# Design review: a minibinder against a DUF3775 domain-containing protein

The target was a DUF3775 domain-containing protein, possibly a single domain of it: MLDISTYKIAQIILMARELDRAEGELRGFLENLTEEEAVSLVAVMWIGRDTFGPDELEDAKQTAREEASSPTADYLLGTPHLSDHLENGLDALGLSASDDEDDLVRGG

The starting design was a 76-residue minibinder: SPEKKQQLKELKEKLLNAYPNMPDFLRILLIYIVKVGEQGKFQEALKRMKAREQVFKNHPEIFEMILSKLEEVING

In silico complex, binder last:
């Protein structure tokens, strides 16, 4: 089960596309996630980069809990192509952030 | 068997020691594959490794060491 909303993932995707401008905002957003939200977010990213399959979501989450060696914000901000991985991970899980991204761009 | 599970654990430790700068996504995948094997699911671990050959494209030697050990464990 995914313990982070697709709306929050959409916010992260949009900020990650604009890192030149939004890095501080994204770092703050990531730092305020709950532990279970952060674990779910990392698992979605790993699925999107094909480290885990979509049928392995709970295994990916448990691996993220057990293998955390640095703050989630540092890890994710150091990850190239983060927004693509998150979008691909959602697609693989049969989910989408597209409607939420559209709402965020239009202001609401 | 306990012996087969121990062989996978030893391979994991050997690879982590031999490649201290292993990219994080490879380290994570190695840990996960060994965890699947420690559950006795050796064929499943092999299938998952084969599916992720492209993930190891810059470290084919690591891919082959893991794959070879899984095949050895399954066939022994």
């Amino acid at each position: 089960m995914l313990d982070i909303s697709t709306y929050k993932i959409a916010q992260i995707i949009l900020m990650a596309r604009e890192l030149d401008r939004a890095e501080g905002e994204l770092r703050g957003f990531l730092e305020n996630l709950t532990e279970e939200e952060a674990v779910s977010l990392v698992a979605v990213m790993w699925i999107g980069r094909d480290t885990f399959g979509p049928d392995e979501l709970e295994d990916a989450k448990q691996t993220a809990r057990e293998e955390a060696s640095s703050p989630t914000a540092d890890y994710l901000l150091g990850t190239p192509h983060l927004s693509d991985h998150l979008e691909n991970g959602l697609d693989a899980l049969g989910l989408s952030a597209s409607d939420d991204e559209d709402d965020l761009v239009r202001g609401g | 068997s306990p012996e087969k599970k121990q062989q996978l654990k030893e391979l994991k430790e050997k690879l982590l020691n031999a490649y201290p700068n292993m990219p994080d996504f490879l380290r994570i995948l190695l840990i996960y594959i060994v965890k699947v094997g420690e559950q006795g699911k050796f064929q499943e671990a092999l299938k998952r490794m084969k599916a992720r050959e492209q993930v190891f494209k810059n470290h084919p030697e690591i891919f082959e060491m893991i794959l070879s050990k899984l095949e050895e464990v399954i066939n022994g």

The site on the target combined a largely nonpolar patch (Trp46, Thr51, Phe52) with acidic residues (Glu56, Asp59, Glu66, Glu67), plus Arg49 and Tyr75. The binder met it mainly through helix 2, helped by Arg48 in helix 3 and Arg52 in the following loop. All structures were computed, and every outcome was judged from those modelled interfaces rather than measured.

Each candidate was compared with the best design up to that point, called the parent sequence.

## Helix 2 and its surroundings

The first candidate, F25L, ranked about level with the parent sequence and was not adopted. In helix 2, leucine lay against the target's Arg49 as phenylalanine had, suggesting that this contact did not need an aromatic ring.

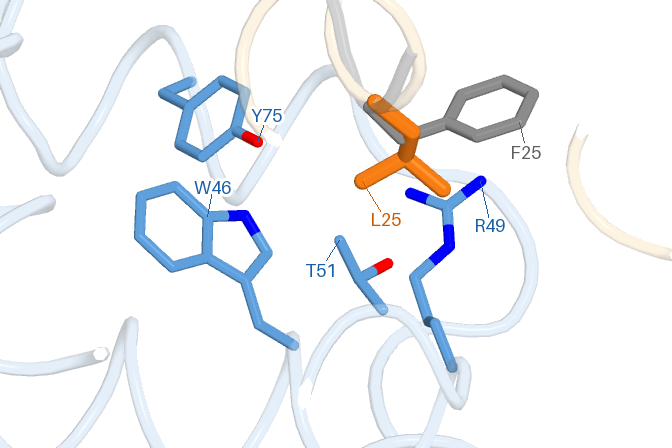
F25L, with the old side chain in gray, the new one in orange, and target residues Trp46, Arg49, Thr51 and Tyr75 in blue. The close-ups each come from a single predicted structure, whose polar contacts are dashed; a bond that most other predictions lack is treated as absent in the text.

L29Q, I31N and R48N together made the design far less likely to bind, by the model. In the parent sequence, Leu29 grazed target Thr51, Ile31 rested on target Glu67, and Arg48 formed salt bridges with target Glu56 and Asp59. The candidate could not be placed reliably. Losing both nonpolar surface and a complementary charge was a plausible cause, but the edits could not be judged separately.

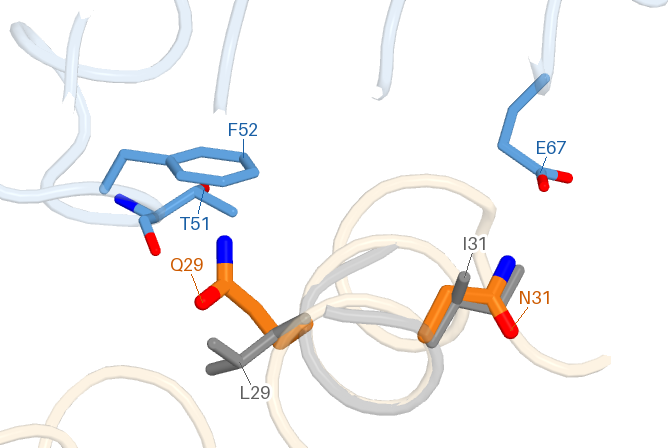
I31N and L29Q, laid onto the earlier design's pose, with target Thr51, Phe52 and Glu67.

Combining D24E, I31R and Q39E left predicted affinity essentially unchanged. Binder Glu24 kept aspartate's hydrogen bond and packing with target Tyr75 and added a salt bridge to target Arg49. Binder Arg31 traded packing on target Glu67 for a salt bridge, while position 39 stayed off the interface. The new charge pairs brought no net benefit, perhaps because exposed charges are already well served by water, and the edits were dropped.

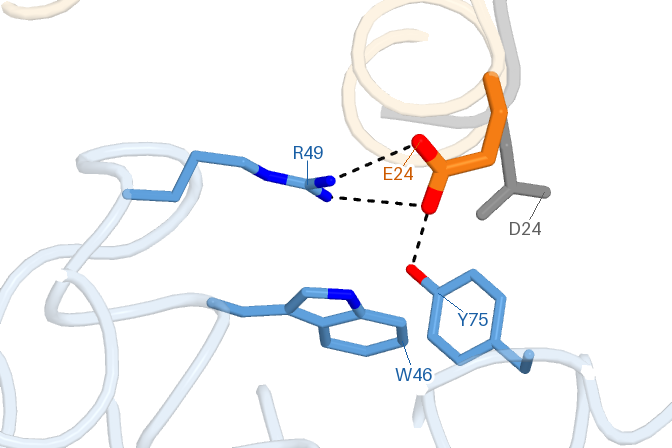
D24E with target Trp46, Arg49 and Tyr75.

F25A ranked far higher and entered the parent sequence. Alanine still touched target Arg49, and the binder's Arg52 gave up a hydrogen bond to the backbone of target Thr51 while coming to rest on target Asp50. Since leucine had made no difference, the side chain may have had to become much smaller before the binder could settle better.

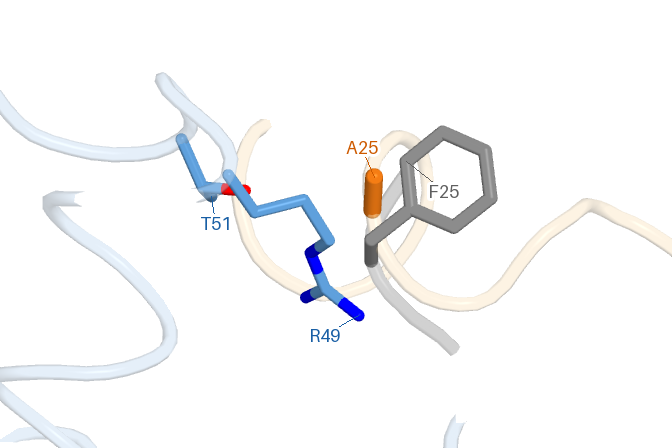
F25A with target Arg49 and Thr51.

With I28L, predicted affinity decreased sharply. The binder's Ile28 had spanned target Trp46, Thr51 and Phe52, whereas leucine reached only Trp46, and new packing of binder Arg52 on Phe52 did not compensate. These side chains are isomers, so shape was the likely issue: isoleucine branches closer to the backbone and apparently fitted the patch better.

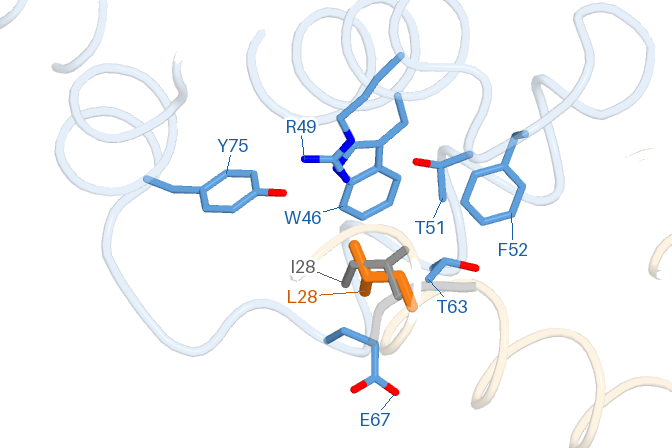
I28L among target residues including Trp46, Thr51 and Phe52.

The candidate carrying I31R, K41L and E61D ranked lower. Binder Arg31 preserved the packing on target Glu67 and added a salt bridge, while positions 41 (a loop) and 61 (helix 5) had no lasting target contact before or after. The contacts did not explain the decline, and no edit could be singled out.

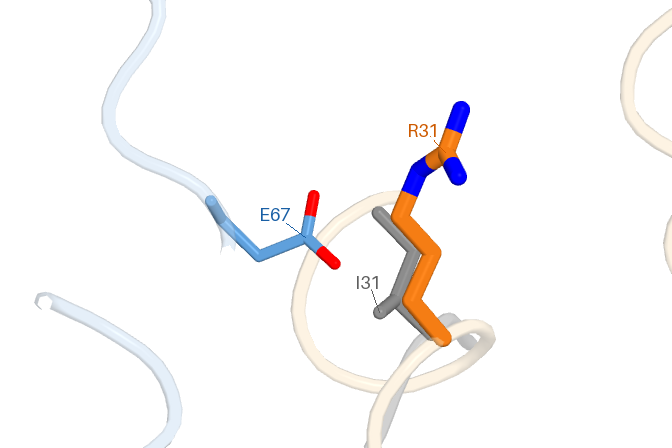
I31R with target Glu67.

## Helix 3 and the segments beyond it

Q43E, in helix 3, made no real difference to the ranking and was not kept. Neither glutamine nor glutamate engaged the target, although binder Arg52 picked up packing on target Phe52. An extra negative charge seemed tolerable away from the acidic site.

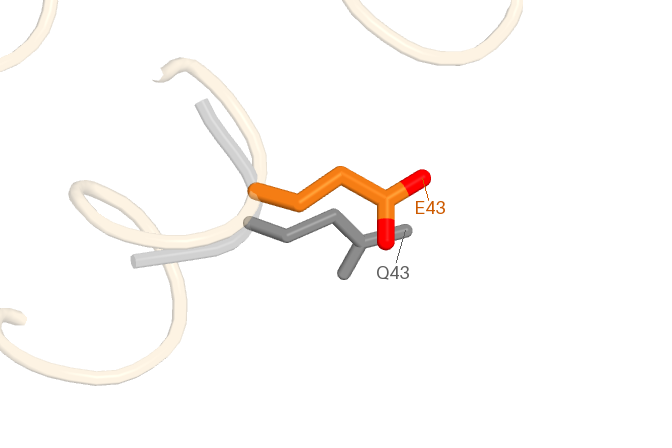
Q43E, with no target residue near enough to be drawn.

R52L was predicted to destabilize the complex. The binder's loop arginine had lain against target Asp50, hydrogen-bonded to its backbone and formed a salt bridge with target Glu56. Leucine, lacking both charge and side-chain donors, held no consistent contact. Binder Arg27 and Leu29 gained contacts with target Glu67 and Thr51, respectively, but other interactions disappeared, including the salt bridge from binder Lys35 to target Glu66.

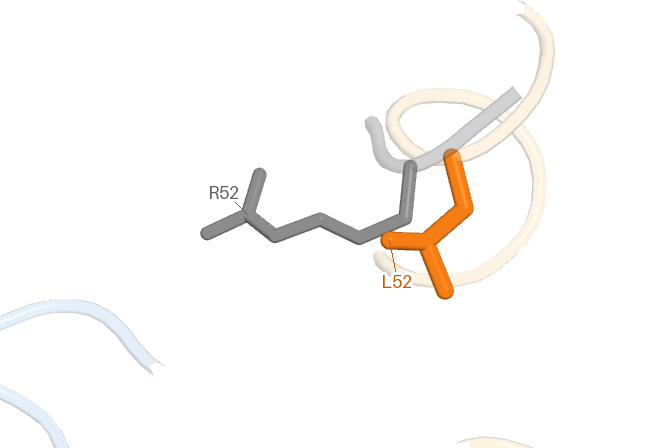
R52L, with the old binder laid onto the new pose and no target residue near enough to be drawn.

Predicted affinity increased with E53K, which joined F25A in the parent sequence. This helix 4 position had no persistent target contact with either side chain, so direct contacts did not account for the gain. Reversing its charge may have improved longer-range attraction to the acidic site.

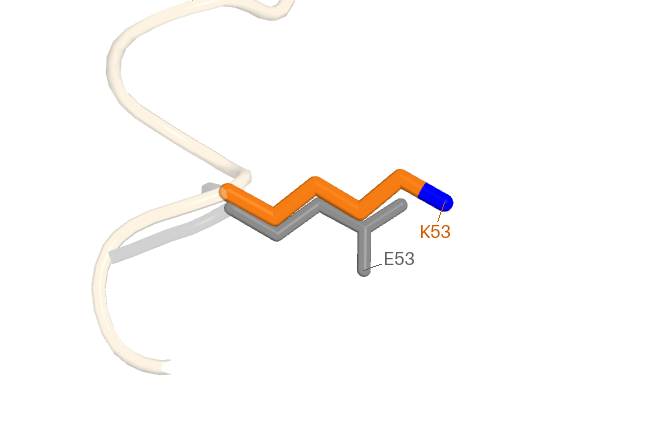
E53K, with no target residue within drawing range.

H59Y left the design about as likely to bind, by the model, and was set aside. This loop position remained off the interface. Elsewhere, binder Asp24 gained packing on target Arg49, and binder Arg52 lost its hydrogen bond to the backbone of target Asp50.

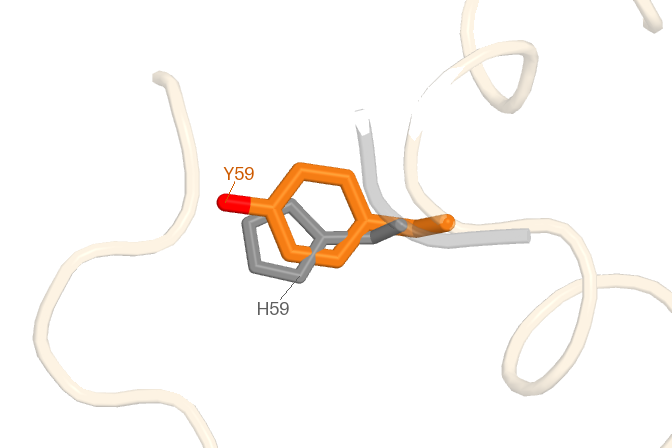
H59Y, with no target residue close enough to show.

## The nonpolar patch and its acidic neighbours

A25I, I28V and Y32F together ranked far lower. Binder Ile25 still met target Arg49, but the shorter Val28 no longer reached target Thr51. Binder Phe32, without tyrosine's hydroxyl, lost the hydrogen bond to target Asp59 and also the packing on target Glu56. Binder Arg52 lost a salt bridge that it made with target Asp50 in this parent sequence. Any of these changes could have contributed.

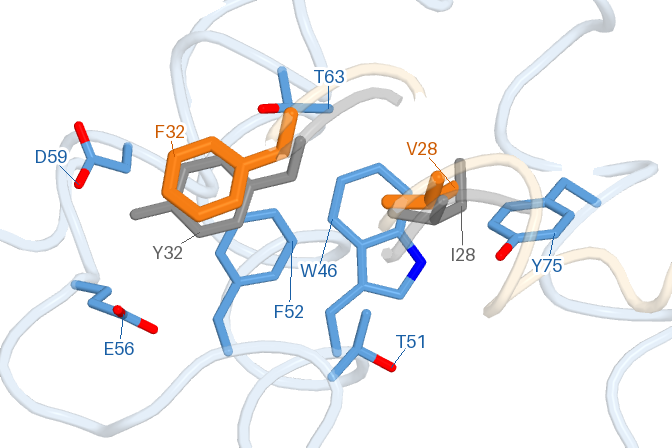
I28V and Y32F with target residues including Trp46, Thr51, Phe52, Glu56 and Asp59.

R52Y caused a large decrease in predicted affinity. Tyrosine packed against target Glu56 and hydrogen-bonded to it, but arginine's packing, hydrogen bond and salt bridge with target Asp50 were gone. Binder Ala25 also parted from target Arg49. Taken with R52L, this suggested that the loop needed a flexible, positively charged donor.

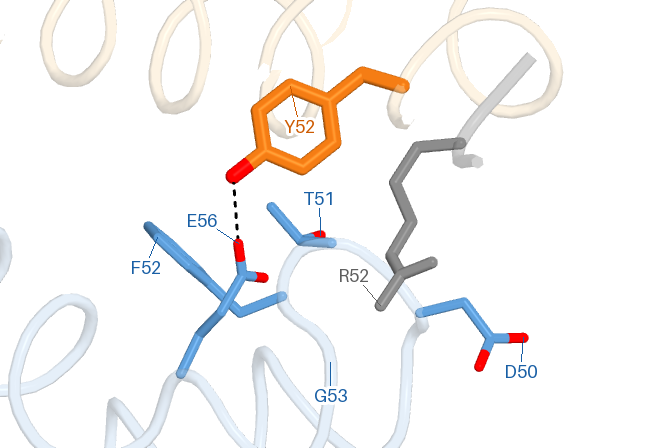
R52Y with target Asp50, Thr51, Phe52, Gly53 and Glu56.

By the model, the I31L candidate was less likely to bind. Leucine leaned on target Glu67 as isoleucine had, so the local contact explained little. The effect may have been indirect, since binder Arg52 lost its salt bridge with target Asp50 and gained packing on target Phe52.

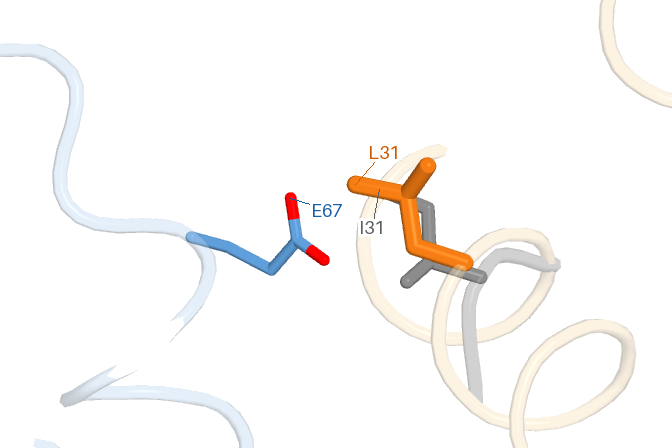
I31L with target Glu67.

I31Y was predicted to destabilize the complex strongly. Tyrosine also kept the contact with target Glu67, but binder Arg52 now left target Asp50 entirely and packed on target Phe52. The shape of residue 31 may have influenced how the whole binder sat, with a bulky ring more disruptive than leucine.

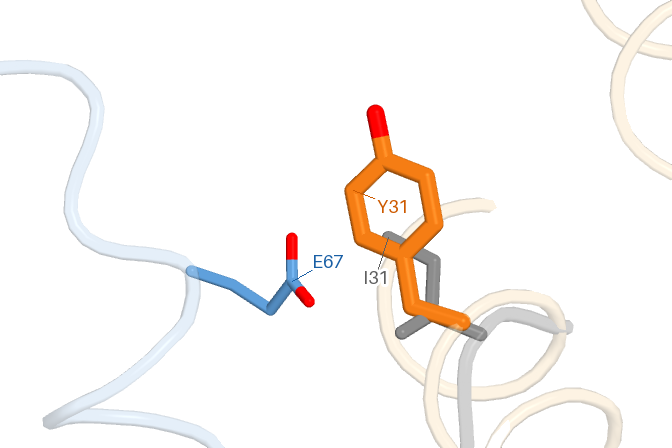
I31Y with target Glu67.

The combination of D24M, A25W and Y32H ranked far below the parent sequence. Binder Met24 stayed against target Tyr75 but lost aspartate's hydrogen bond to it and the salt bridge with target Arg49. Binder Trp25 put a large ring against Arg49 where a methyl had sufficed. Binder His32 kept target Phe52 and hydrogen-bonded to target Glu56, but lost target Asp59. Lost polar contacts and added bulk were both plausible causes.

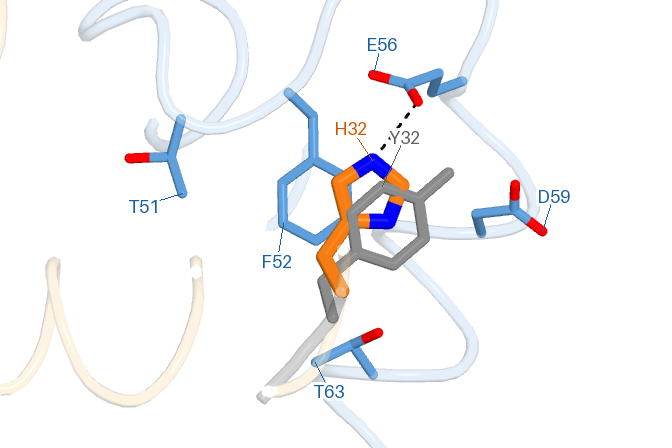
Y32H with target Thr51, Phe52, Glu56, Asp59 and Thr63.

## The supporting helices and the helix 2 face

P2K, K47A and F56K were together predicted to stabilize the complex, and all passed into the parent sequence. These positions, in helices 1, 3 and 4, made no sustained target contact before or after. However, binder Lys53 and Gln54 gained backbone hydrogen bonds to target Asp50, and binder Arg52 gained packing on target Thr51. A repositioned helix 4 or the added net positive charge might have been responsible, but no edit was tested alone.

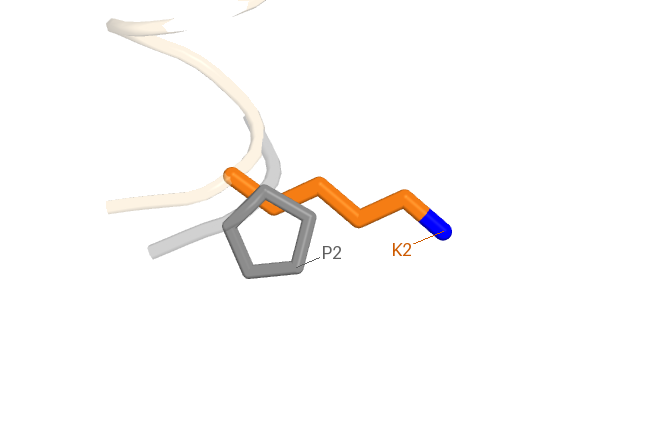
P2K, with no target residue near enough to be drawn.

A25Y made binding far less likely, by the model. Tyrosine touched target Arg49 as alanine had, while binder Val55 lost its packing on target Asp50. The result mirrored F25A and supported the inference that bulk at position 25 hindered seating elsewhere.

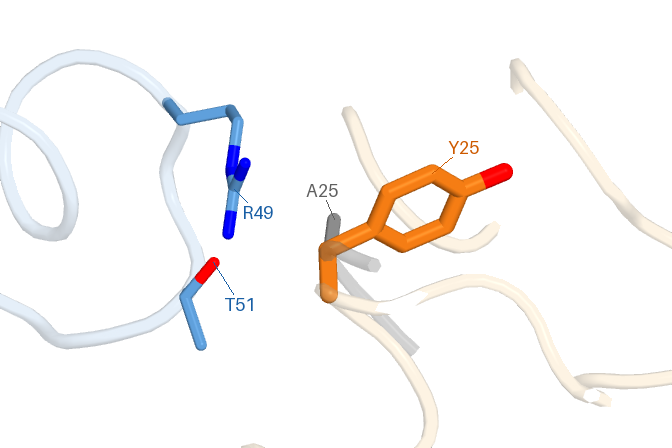
A25Y with target Arg49 and Thr51.

Predicted affinity decreased steeply with I28L, A51Q and V55S. Binder Leu28 again held target Trp46 but missed Thr51 and Phe52. Binder position 51 only brushed target Asp50 with either side chain, and Ser55 reduced valine's packing there to a marginal touch. I28L had been very costly alone and may have been sufficient here.

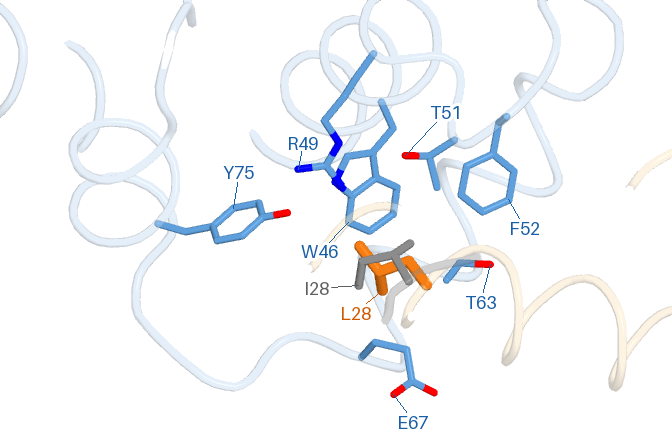
I28L with surrounding target residues, including Trp46, Thr51 and Phe52.

The candidate with I28Q, K35I and R48V ranked far lower. No trustworthy bound arrangement emerged, so its new contacts were unknown. The edits replaced the isoleucine covering the nonpolar patch with a polar amide and removed the charges that had paired binder Lys35 with target Glu66 and Glu67, and binder Arg48 with target Glu56. Their individual costs could not be separated.

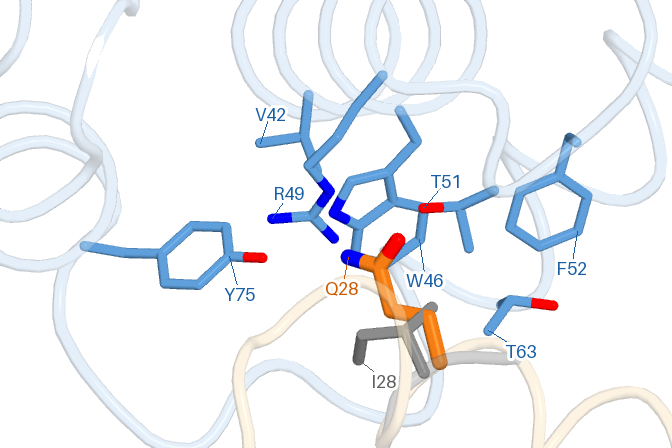
I28Q, laid onto the earlier design's pose, with target residues including Trp46, Thr51 and Phe52.

## The assembled interface

The best design carried P2K, F25A, K47A, E53K and F56K. It ranked far higher than the start, and its interface was predicted with confidence.

Its sequence was: SKEKKQQLKELKEKLLNAYPNMPDALRILLIYIVKVGEQGKFQEALARMKARKQVKKNHPEIFEMILSKLEEVING

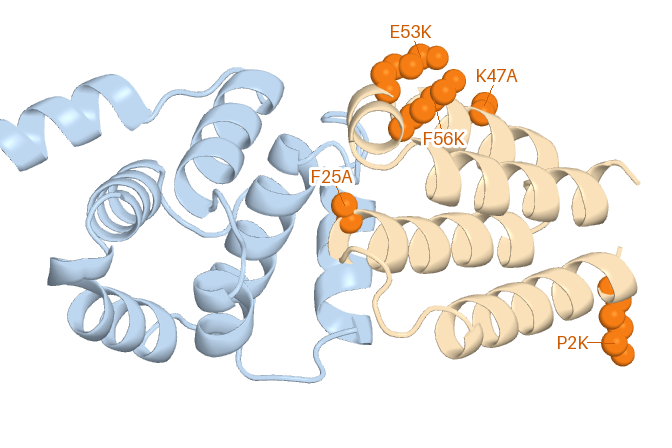
The whole final complex, with the target in pale blue, the binder in pale orange and the side chains that differ from the start as orange spheres.

## What this target wants from a binder

Along binder helix 2, the predictions favored a very small side chain at position 25 against target Arg49, isoleucine at 28 across target Trp46, Thr51 and Phe52, and isoleucine at 31 against target Glu67. In the loop, they favored arginine at 52, which in the best design engaged target Asp50 together with binder residues 53 to 55. Single edits supported each of these side-chain preferences.

The best model also paired binder Asp24 with target Arg49 and Tyr75, and used the ring and hydroxyl of binder Tyr32 to meet target Phe52, Glu56 and Asp59. Binder Lys35 and Arg48 answered the target's glutamates. These positions changed only in combinations, so their individual importance remained less certain.

Added positive charge around helix 4 accompanied gains in predicted affinity, whereas candidates with a new salt bridge from position 31 did not improve. The predictions disfavored bulk at 25, leucine at 28, leucine or tyrosine at 31, and the uncharged replacements tried at 52.